# Editing an antibody against a stress-response A/B barrel protein

A lysine near the end of a helix, with a long greasy stem and a positively charged tip, marked the site on this target, a stress-response A/B barrel domain-containing protein from Pseudomonadota. The binder was an antibody Fv, made of heavy-chain (HC) and light-chain (LC) variable domains. All structures and outcomes here were computed, and none was measured in an assay.

Target sequence: MIHHLVLWQVRDDVADKAATLAEFKQRLEALIPLIPEIRLLRVGINELEGPTASDIALISSFNSWDDLDAYQNHPAHQEVVAFVKGVASERRAVDWAD

Starting design: VH: EVQLVESGGGLVQPGGSLRLSCAASGFSLSNDEMSWVRQAPGKGLEWVSVINERNKAYYADSVKGRFTISRHNSKNTLYLQMNSLRAEDTAVYYCARQDWIKYVWGQGTTVTVSS VL: DIVMTQSPSFLSASVGDRVTITCRASQGIANAVAWYQQKPGKAPKLLIYAASILASGVPSRFSGSGSGTEFTLTISSLQPEDFATYYCQQDFSRTAKTFGQGTKLEIK

Modelled complex:
């Protein structure tokens, strides 16, 4: 099982940060029915403010590294990446197997 | 600060081999999406190859089977092994980072394939 | 592979002019377009990413627009230092990151 965890910050200059985070979450969750390689996909919007807090997180799982690559290469995922590049200022990721 | 420096270019005969190196500084390339891009004299930019964060590699049809992209994490260096070189491979070769919204280009190294 | 087609191939304009360069993709690529400026003997320099986001340190006279299959780069008031060749690139595909053929901009 491969785990893919991503944290993002949204740009300070977006017009409506709450609406942006809601759309961000909706777009990520919409991948579930489109990408069969996804075993788990959950999105959380940060509720505890602090100097080290990120704005939004993805927790996802895949059966293999090849399945993670298939997810990353999928056209539906690339539509989400295009949206994210326009609204996010920072991305950090952790990938591990267990 | 963040820098990519290519080396290993030179003059080589058709059918020969050459290995290009790209040394990264100011960041670790170990989990980044890295590309080679070339530019023939007087021509436009041509994407050549990409290696993703999981070390999977993809190639332009014009070089597939002849070129191999790889990296050495402890040396923080990207490579392009070029075999069975042809005159049309003559170009300046750029190393490029295009990892999410992070874009960095090297200054290029020149490969000339001529008898 | 996704084909990127630029127009015009050559453009001649005067200082102060408004200049528009167009790039068309062979399929829908959302906003996954970058624009580069390249001067002779130099590496390409990123101007615009995500079709419309200005890269750090790039003058505000540069702007980008478009989505889907048609994209534009606009220089609102041409300066002498803008003499260069301009390229679009798609990064919608993670397996081939193809470029347009380029537009050479000459200052009259």
């Amino acid at each position: 099982m491969i785990h893919h965890l991503v944290l993002w910050q949204v740009r300070d200059d977006v017009a409506d940060k709450a609406a942006t985070l809601a759309e961000f979450k909706q777009r990520l969750e919409a991948l579930i029915p489109l990408i069969p390689e996804i075993r788990l996909l959950r999105v959380g919007i940060n509720e505890l403010e602090g100097p080290t807090a990120s704005d939004i997180a993805l927790i996802s799982s895949f059966n293999s590294w090849d399945d993670l690559d298939a997810y990353q290469n999928h056209p539906a995922h690339q539509e989400v990446v295009a949206f994210v590049k326009g609204v996010a200022s920072e991305r950090r990721a952790v990938d591990w197997a267990d | 600060e963040v820098q990519l420096v290519e080396s290993g270019g030179g003059l080589v005969q058709p059918g020969g081999s050459l290995r290009l190196s790209c040394a990264a500084s100011g960041f670790s390339l170990s989990n980044d999406e890295m590309s080679w891009v070339r530019q023939a004299p007087g021509k436009g930019l041509e994407w050549v190859s990409v290696i993703n964060e999981r070390n999977k590699a993809y190639y332009a049809d014009s070089v597939k089977g002849r070129f191999t992209i790889s990296r050495h994490n402890s040396k923080n260096t990207l490579y392009l092994q070029m075999n069975s070189l042809r005159a049309e491979d003559t170009a300046v070769y750029y190393c490029a980072r295009q990892d999410w919204i992070k874009y960095v280009w090297g200054q290029g190294t020149t490969v000339t394939v001529s008898s | 592979d996704i084909v990127m087609t630029q127009s015009p191939s050559f453009l001649s304009a005067s200082v102060g002019d408004r200049v528009t360069i167009t790039c068309r993709a062979s399929q829908g690529i959302a906003n996954a377009v970058a624009w580069y400026q390249q001067k002779p003997g130099k590496a390409p320099k990123l101007l615009i990413y995500a079709a419309s986001i200005l890269a750090s340190g790039v003058p505000s006279r540069f702007s980008g627009s478009g989505s889907g299959t048609e994209f534009t780069l606009t220089i609102s008031s041409l300066q002498p230092e803008d003499f260069a060749t301009y390229y679009c690139q798609q990064d919608f595909s993670r397996t081939a990151k193809t470029f347009g053929q380029g537009t050479k901009l000459e200052i009259k």

Numbering runs sequentially along each chain, and residues without an HC or LC label belong to the target. In the starting model, that lysine, Lys85, touched HC Trp100, HC Ile101, LC Ala50 and LC Asp91. Each mutant was built on the best design so far, called the parent, and compared with it.

## 1. LC alanine 30 to arginine

The arginine mutant, set against the parent, was predicted to be a far weaker binder. LC Ala30, in CDR-L1, had only grazed Glu79 and Ala82. An arginine might seem a natural partner for the glutamate, but the mutant yielded no reliable pose, so contacts could not explain the loss. Alanine stayed.

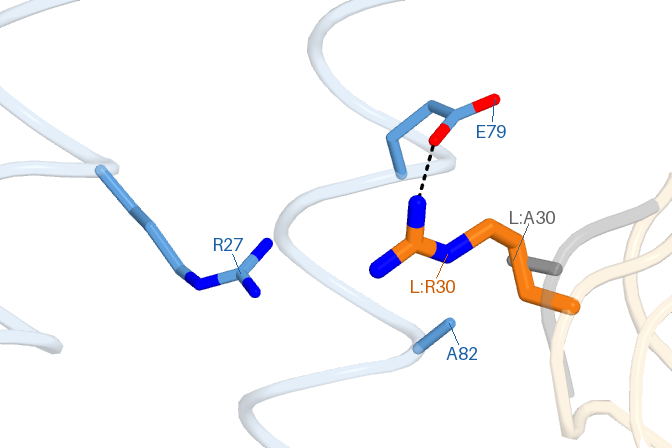
LC alanine 30 to arginine near Arg27, Glu79 and Ala82, with the old side chain gray, the new one orange and target residues blue. These views use one predicted model apiece and draw its polar contacts as dashes; the text counts only contacts that most of the models share.

## 2. LC aspartate 91 to asparagine

This edit pushed predicted binding downward. LC Asp91, in CDR-L3, had formed a salt bridge with Lys85, whereas the similarly shaped but neutral asparagine just brushed Gln78 and Lys85. HC Ile101 and LC Ala50 also stopped packing against the lysine, suggesting that the charge had held it in place for its neighbors. Aspartate was retained.

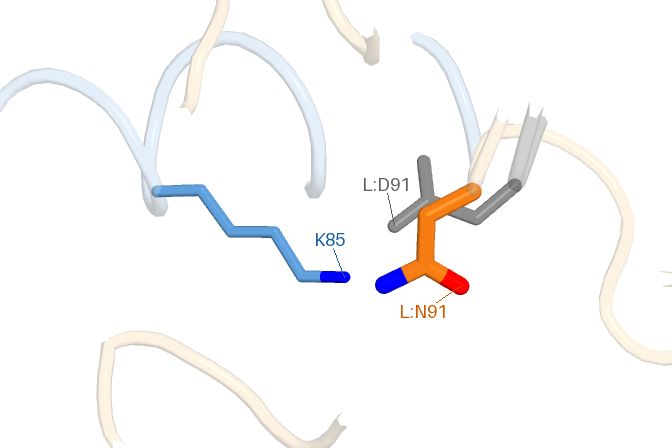
LC aspartate 91 to asparagine, beside Lys85.

## 3. HC isoleucine 101 to valine

Computationally, the valine mutant bound less well than the parent. HC Ile101, in CDR-H3, had rested against Lys85. Valine, one carbon shorter, scarcely reached Lys85 or Ala88. The extra length probably helped cover the lysine's stem, and isoleucine was kept.

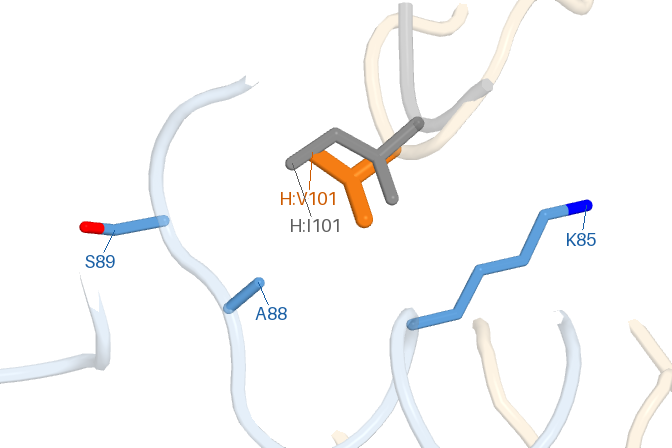
HC isoleucine 101 to valine, with Lys85, Ala88 and Ser89.

## 4. LC asparagine 31 to threonine

The threonine mutant was predicted to be a stronger binder than the parent. LC Asn31, in CDR-L1, had packed against Ala82 and hydrogen-bonded to its backbone. Threonine preserved the bond without the packing, while LC Phe92 gained contact with Pro75. A shorter polar side chain may have let the light chain settle better against the helix. This mutant became the parent.

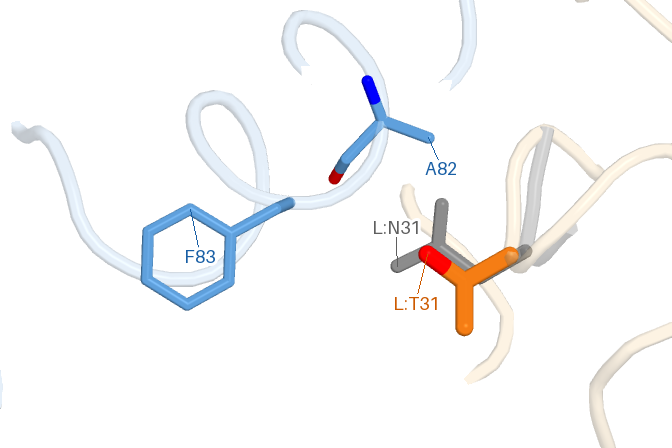
LC asparagine 31 to threonine, next to Ala82 and Phe83.

## 5. HC tryptophan 100 to phenylalanine

This edit moved predicted binding upward. In the parent, HC Trp100 of CDR-H3 had lain against Trp8, Val84, Lys85, Ala88 and Arg91, and phenylalanine kept all but Trp8. Elsewhere, HC Tyr58 gained a hydrogen bond to Asp69, and LC Arg94 traded its bond to Gln72 for packing against Asn73. The smaller ring perhaps fitted more comfortably between helix and strand. It was carried forward.

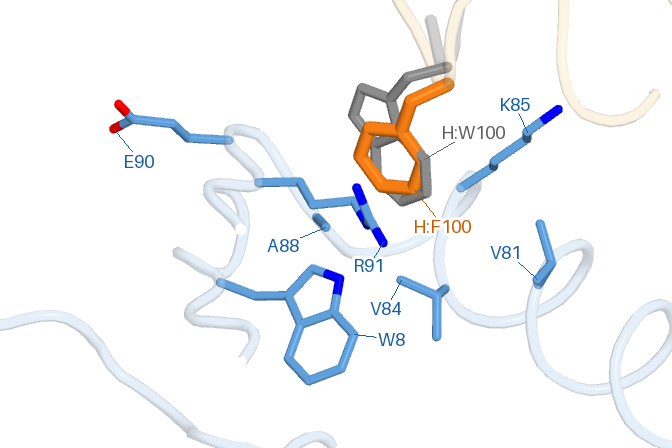
HC tryptophan 100 to phenylalanine, among Trp8, Val84, Lys85, Ala88 and Arg91.

## 6. HC serine 28 to threonine and HC asparagine 52 to isoleucine

In the calculation, the double mutant bound more favorably than the parent. HC position 28, in CDR-H1, made no lasting target contact before or after. In CDR-H2, HC Asn52 had hydrogen-bonded to Asp69, whereas isoleucine only skimmed Asn73. HC Tyr58 lost its bond to Asp69, LC Arg94 lost its packing against Asn73, and HC Glu53 came close to the like-charged Asp69. These changes did not explain the gain, and neither edit could be credited alone. Both entered the parent.

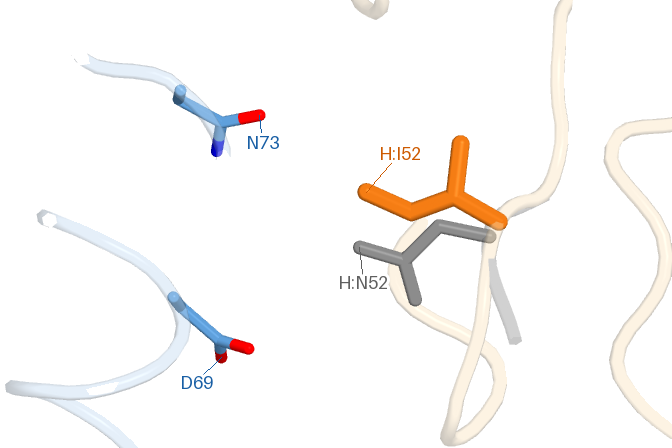
HC asparagine 52 to isoleucine, near Asp69 and Asn73.

## 7. HC phenylalanine 100 to aspartate and LC isoleucine 53 to glutamine

This mutant was predicted to be a much weaker binder than the parent. HC Asp100 formed a salt bridge with Arg91 but gave up the ring's packing. In CDR-L2, LC Ile53 had leaned on Arg11 and Gly86; glutamine kept Gly86 and hydrogen-bonded to Arg11. HC Ile101 shifted from Lys85 to Ala88 and Glu90, and HC Lys56 packed against Asp69. The new polar contacts apparently could not replace the lost packing, though the blame could not be divided between the edits. Both were dropped.

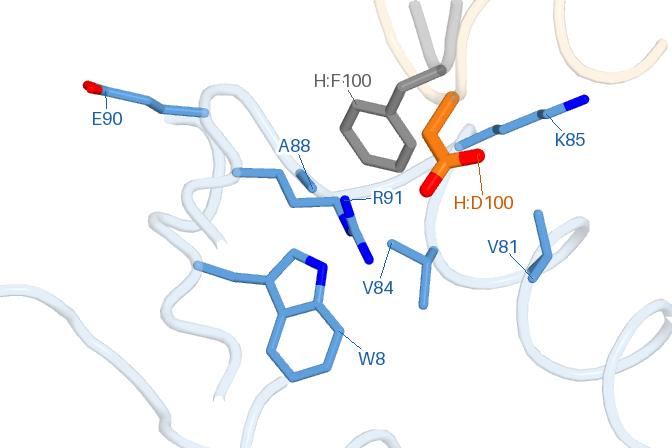
HC phenylalanine 100 to aspartate, with Trp8, Val84, Lys85, Ala88 and Arg91.

## 8. HC arginine 54 to serine and LC threonine 95 to serine

Together, these edits lowered predicted binding. HC Arg54, in CDR-H2, had packed against Trp65 and formed a salt bridge with Asp69, which serine hardly reached. LC position 95, in CDR-L3, had no stable contact in either form. The repulsive approach of HC Glu53 to Asp69 also disappeared. Losing the arginine was the likelier cause, although it was not tested alone. Neither edit was kept.

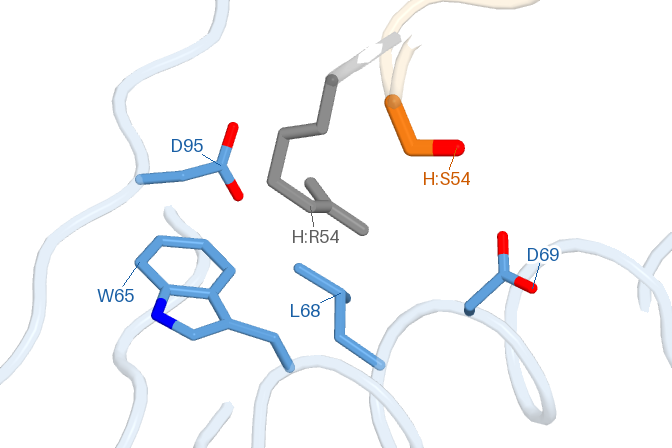
HC arginine 54 to serine, near Trp65, Leu68 and Asp69.

## 9. HC tyrosine 58 to phenylalanine

Computationally, this mutant bound about as well as the parent. By now HC Tyr58, in CDR-H2, made only glancing contact with Asn73, and phenylalanine made no consistent contact. The hydroxyl had formed hydrogen bonds in earlier designs but seemed dispensable in this one. Tyrosine remained.

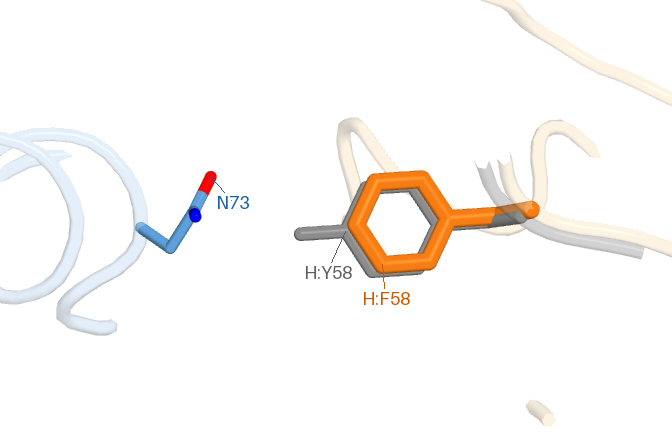
HC tyrosine 58 to phenylalanine, beside Asn73.

## 10. LC alanine 32 to proline

The proline mutant was predicted to be a far weaker binder than the parent. LC Ala32, in CDR-L1, had lightly touched Ala82, and proline packed against it. LC Asp91 gained a backbone hydrogen bond to Lys85, while LC Ala50 lost its packing there. Those contacts hardly accounted for so large a drop; proline's rigid backbone may have strained the loop. The edit was discarded.

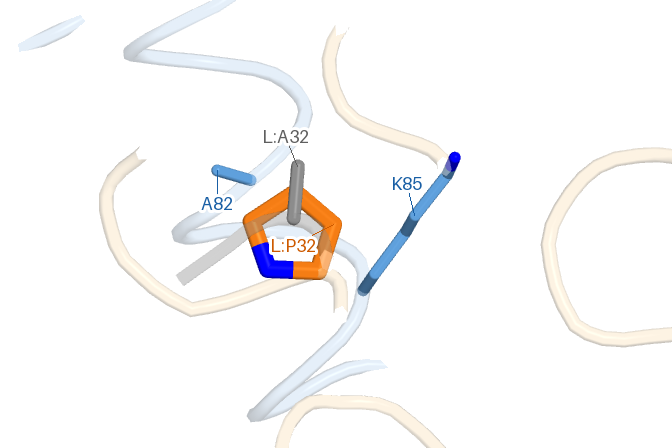
LC alanine 32 to proline, with Ala82 and Lys85.

## 11. LC alanine 50 to leucine

This edit drove predicted binding sharply downward. Both alanine and leucine packed against Lys85 from CDR-L2, but with leucine, HC Ile101 lost Ser89 and LC Ile53 lost Gly86. The larger side chain probably acted as a wedge, holding its neighbors off the target. Alanine stayed.

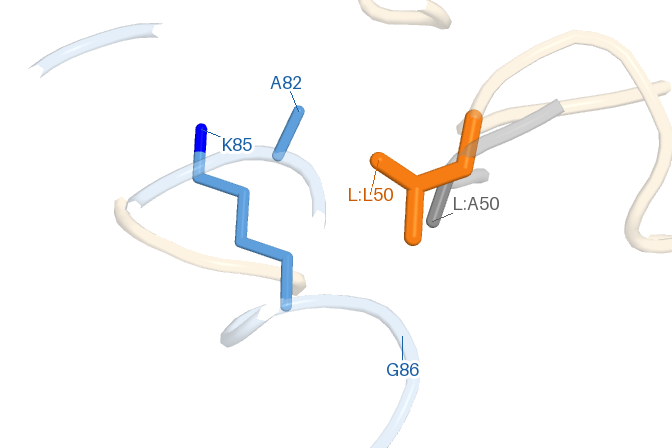
LC alanine 50 to leucine, near Ala82, Lys85 and Gly86.

## 12. HC phenylalanine 100 to leucine

In the calculation, the leucine mutant bound far less favorably than the parent. Like the ring, leucine touched Lys85, Ala88 and Arg91, but it exchanged Val84 for Glu90. Being hydrophobic was evidently not enough, and a flat aromatic face that reached Val84 may have been what mattered. Phenylalanine was retained.

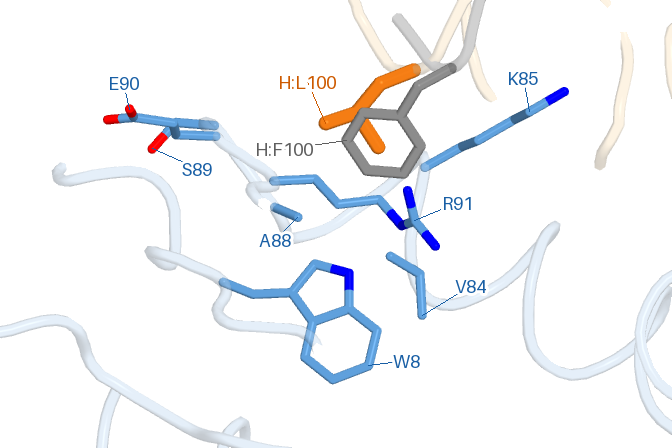
HC phenylalanine 100 to leucine, among Val84, Lys85, Ala88, Glu90 and Arg91.

## 13. LC isoleucine 53 to aspartate

The aspartate mutant was predicted to be a weaker binder than the parent. It replaced the isoleucine's packing against Arg11 and Gly86 with a salt bridge to Arg11, while HC Phe100 picked up Glu90. A charged group must shed water to pair, and here the bridge probably did not repay that cost and the lost packing. Isoleucine remained.

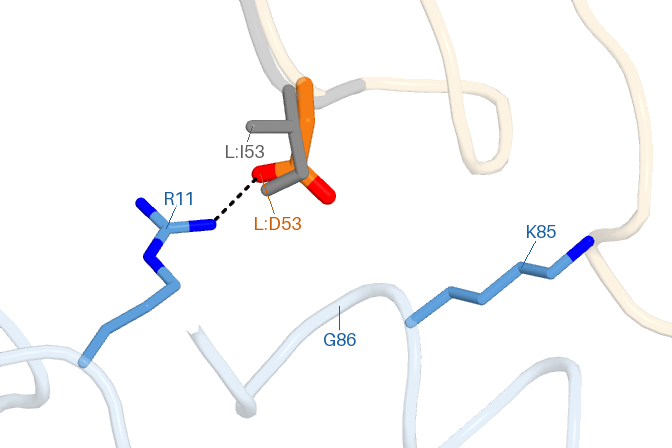
LC isoleucine 53 to aspartate, with Arg11, Lys85 and Gly86.

## 14. LC phenylalanine 92 to methionine

This edit left predicted binding essentially unchanged. LC Phe92, in CDR-L3, had covered Pro75, Gln78 and Glu79 and made a backbone hydrogen bond to Gln78. Methionine kept only the packing against Gln78 and Glu79, which apparently sufficed. With nothing gained, the parent stood.

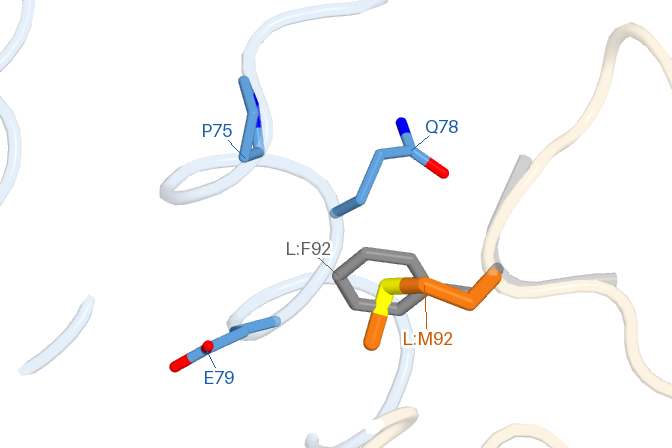
LC phenylalanine 92 to methionine, beside Pro75, Gln78 and Glu79.

## 15. HC phenylalanine 100 to glutamate

Computationally, the glutamate mutant bound less well than the parent. Glutamate hydrogen-bonded to Trp8, packed against Val81 and Arg91, and formed a salt bridge with Arg91, but it abandoned Val84, Lys85 and Ala88. HC Ile101 slid from Lys85 to Ala88, Glu90 and Arg91, and LC Ile53 lost Gly86. The drop was smaller than with leucine, perhaps because the polar contacts partly made up for the missing ring. The edit was not kept.

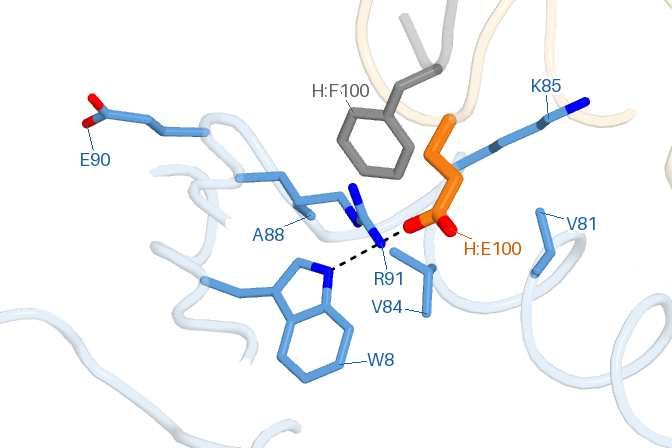
HC phenylalanine 100 to glutamate, among Trp8, Val81, Val84, Lys85, Ala88 and Arg91.

## The final design

Mutant 6 was the best overall, with a confidently modelled interface and predicted binding far better than the start. It carried LC Thr31, HC Phe100, HC Thr28 and HC Ile52.

Final design: VH: EVQLVESGGGLVQPGGSLRLSCAASGFTLSNDEMSWVRQAPGKGLEWVSVIIERNKAYYADSVKGRFTISRHNSKNTLYLQMNSLRAEDTAVYYCARQDFIKYVWGQGTTVTVSS VL: DIVMTQSPSFLSASVGDRVTITCRASQGIATAVAWYQQKPGKAPKLLIYAASILASGVPSRFSGSGSGTEFTLTISSLQPEDFATYYCQQDFSRTAKTFGQGTKLEIK

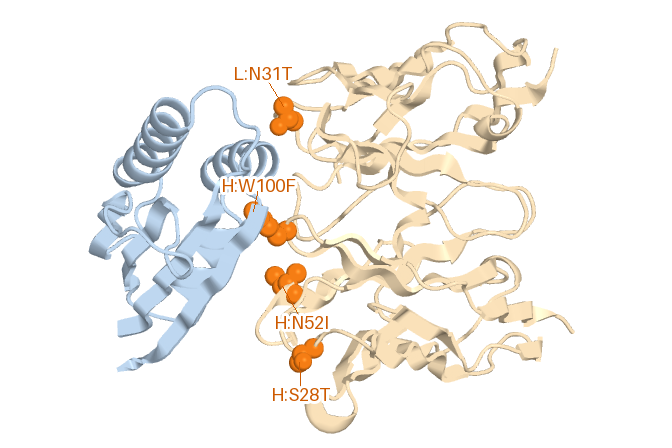
The whole final complex, with the target pale blue, the binder pale orange and side chains that differ from the start as orange spheres.

## What this target wants from a binder

The predictions favored enclosing Lys85, with a negative charge at LC 91, isoleucine's reach at HC 101 and a small side chain at LC 50. At HC 100 they favored an aromatic ring, phenylalanine over tryptophan, lying against Val84, Lys85, Ala88 and Arg91. Threonine at LC 31 suited the backbone of Ala82, and isoleucine at LC 53 suited Arg11 and Gly86. Arginine at HC 54 probably helped at Trp65 and Asp69, while LC 92 accepted phenylalanine or methionine and HC 58 could spare its hydroxyl.

The predictions disfavored arginine at LC 30, proline at LC 32, extra bulk at LC 50, leucine at HC 100, and giving up packing to gain a salt bridge with Arg11 or Arg91.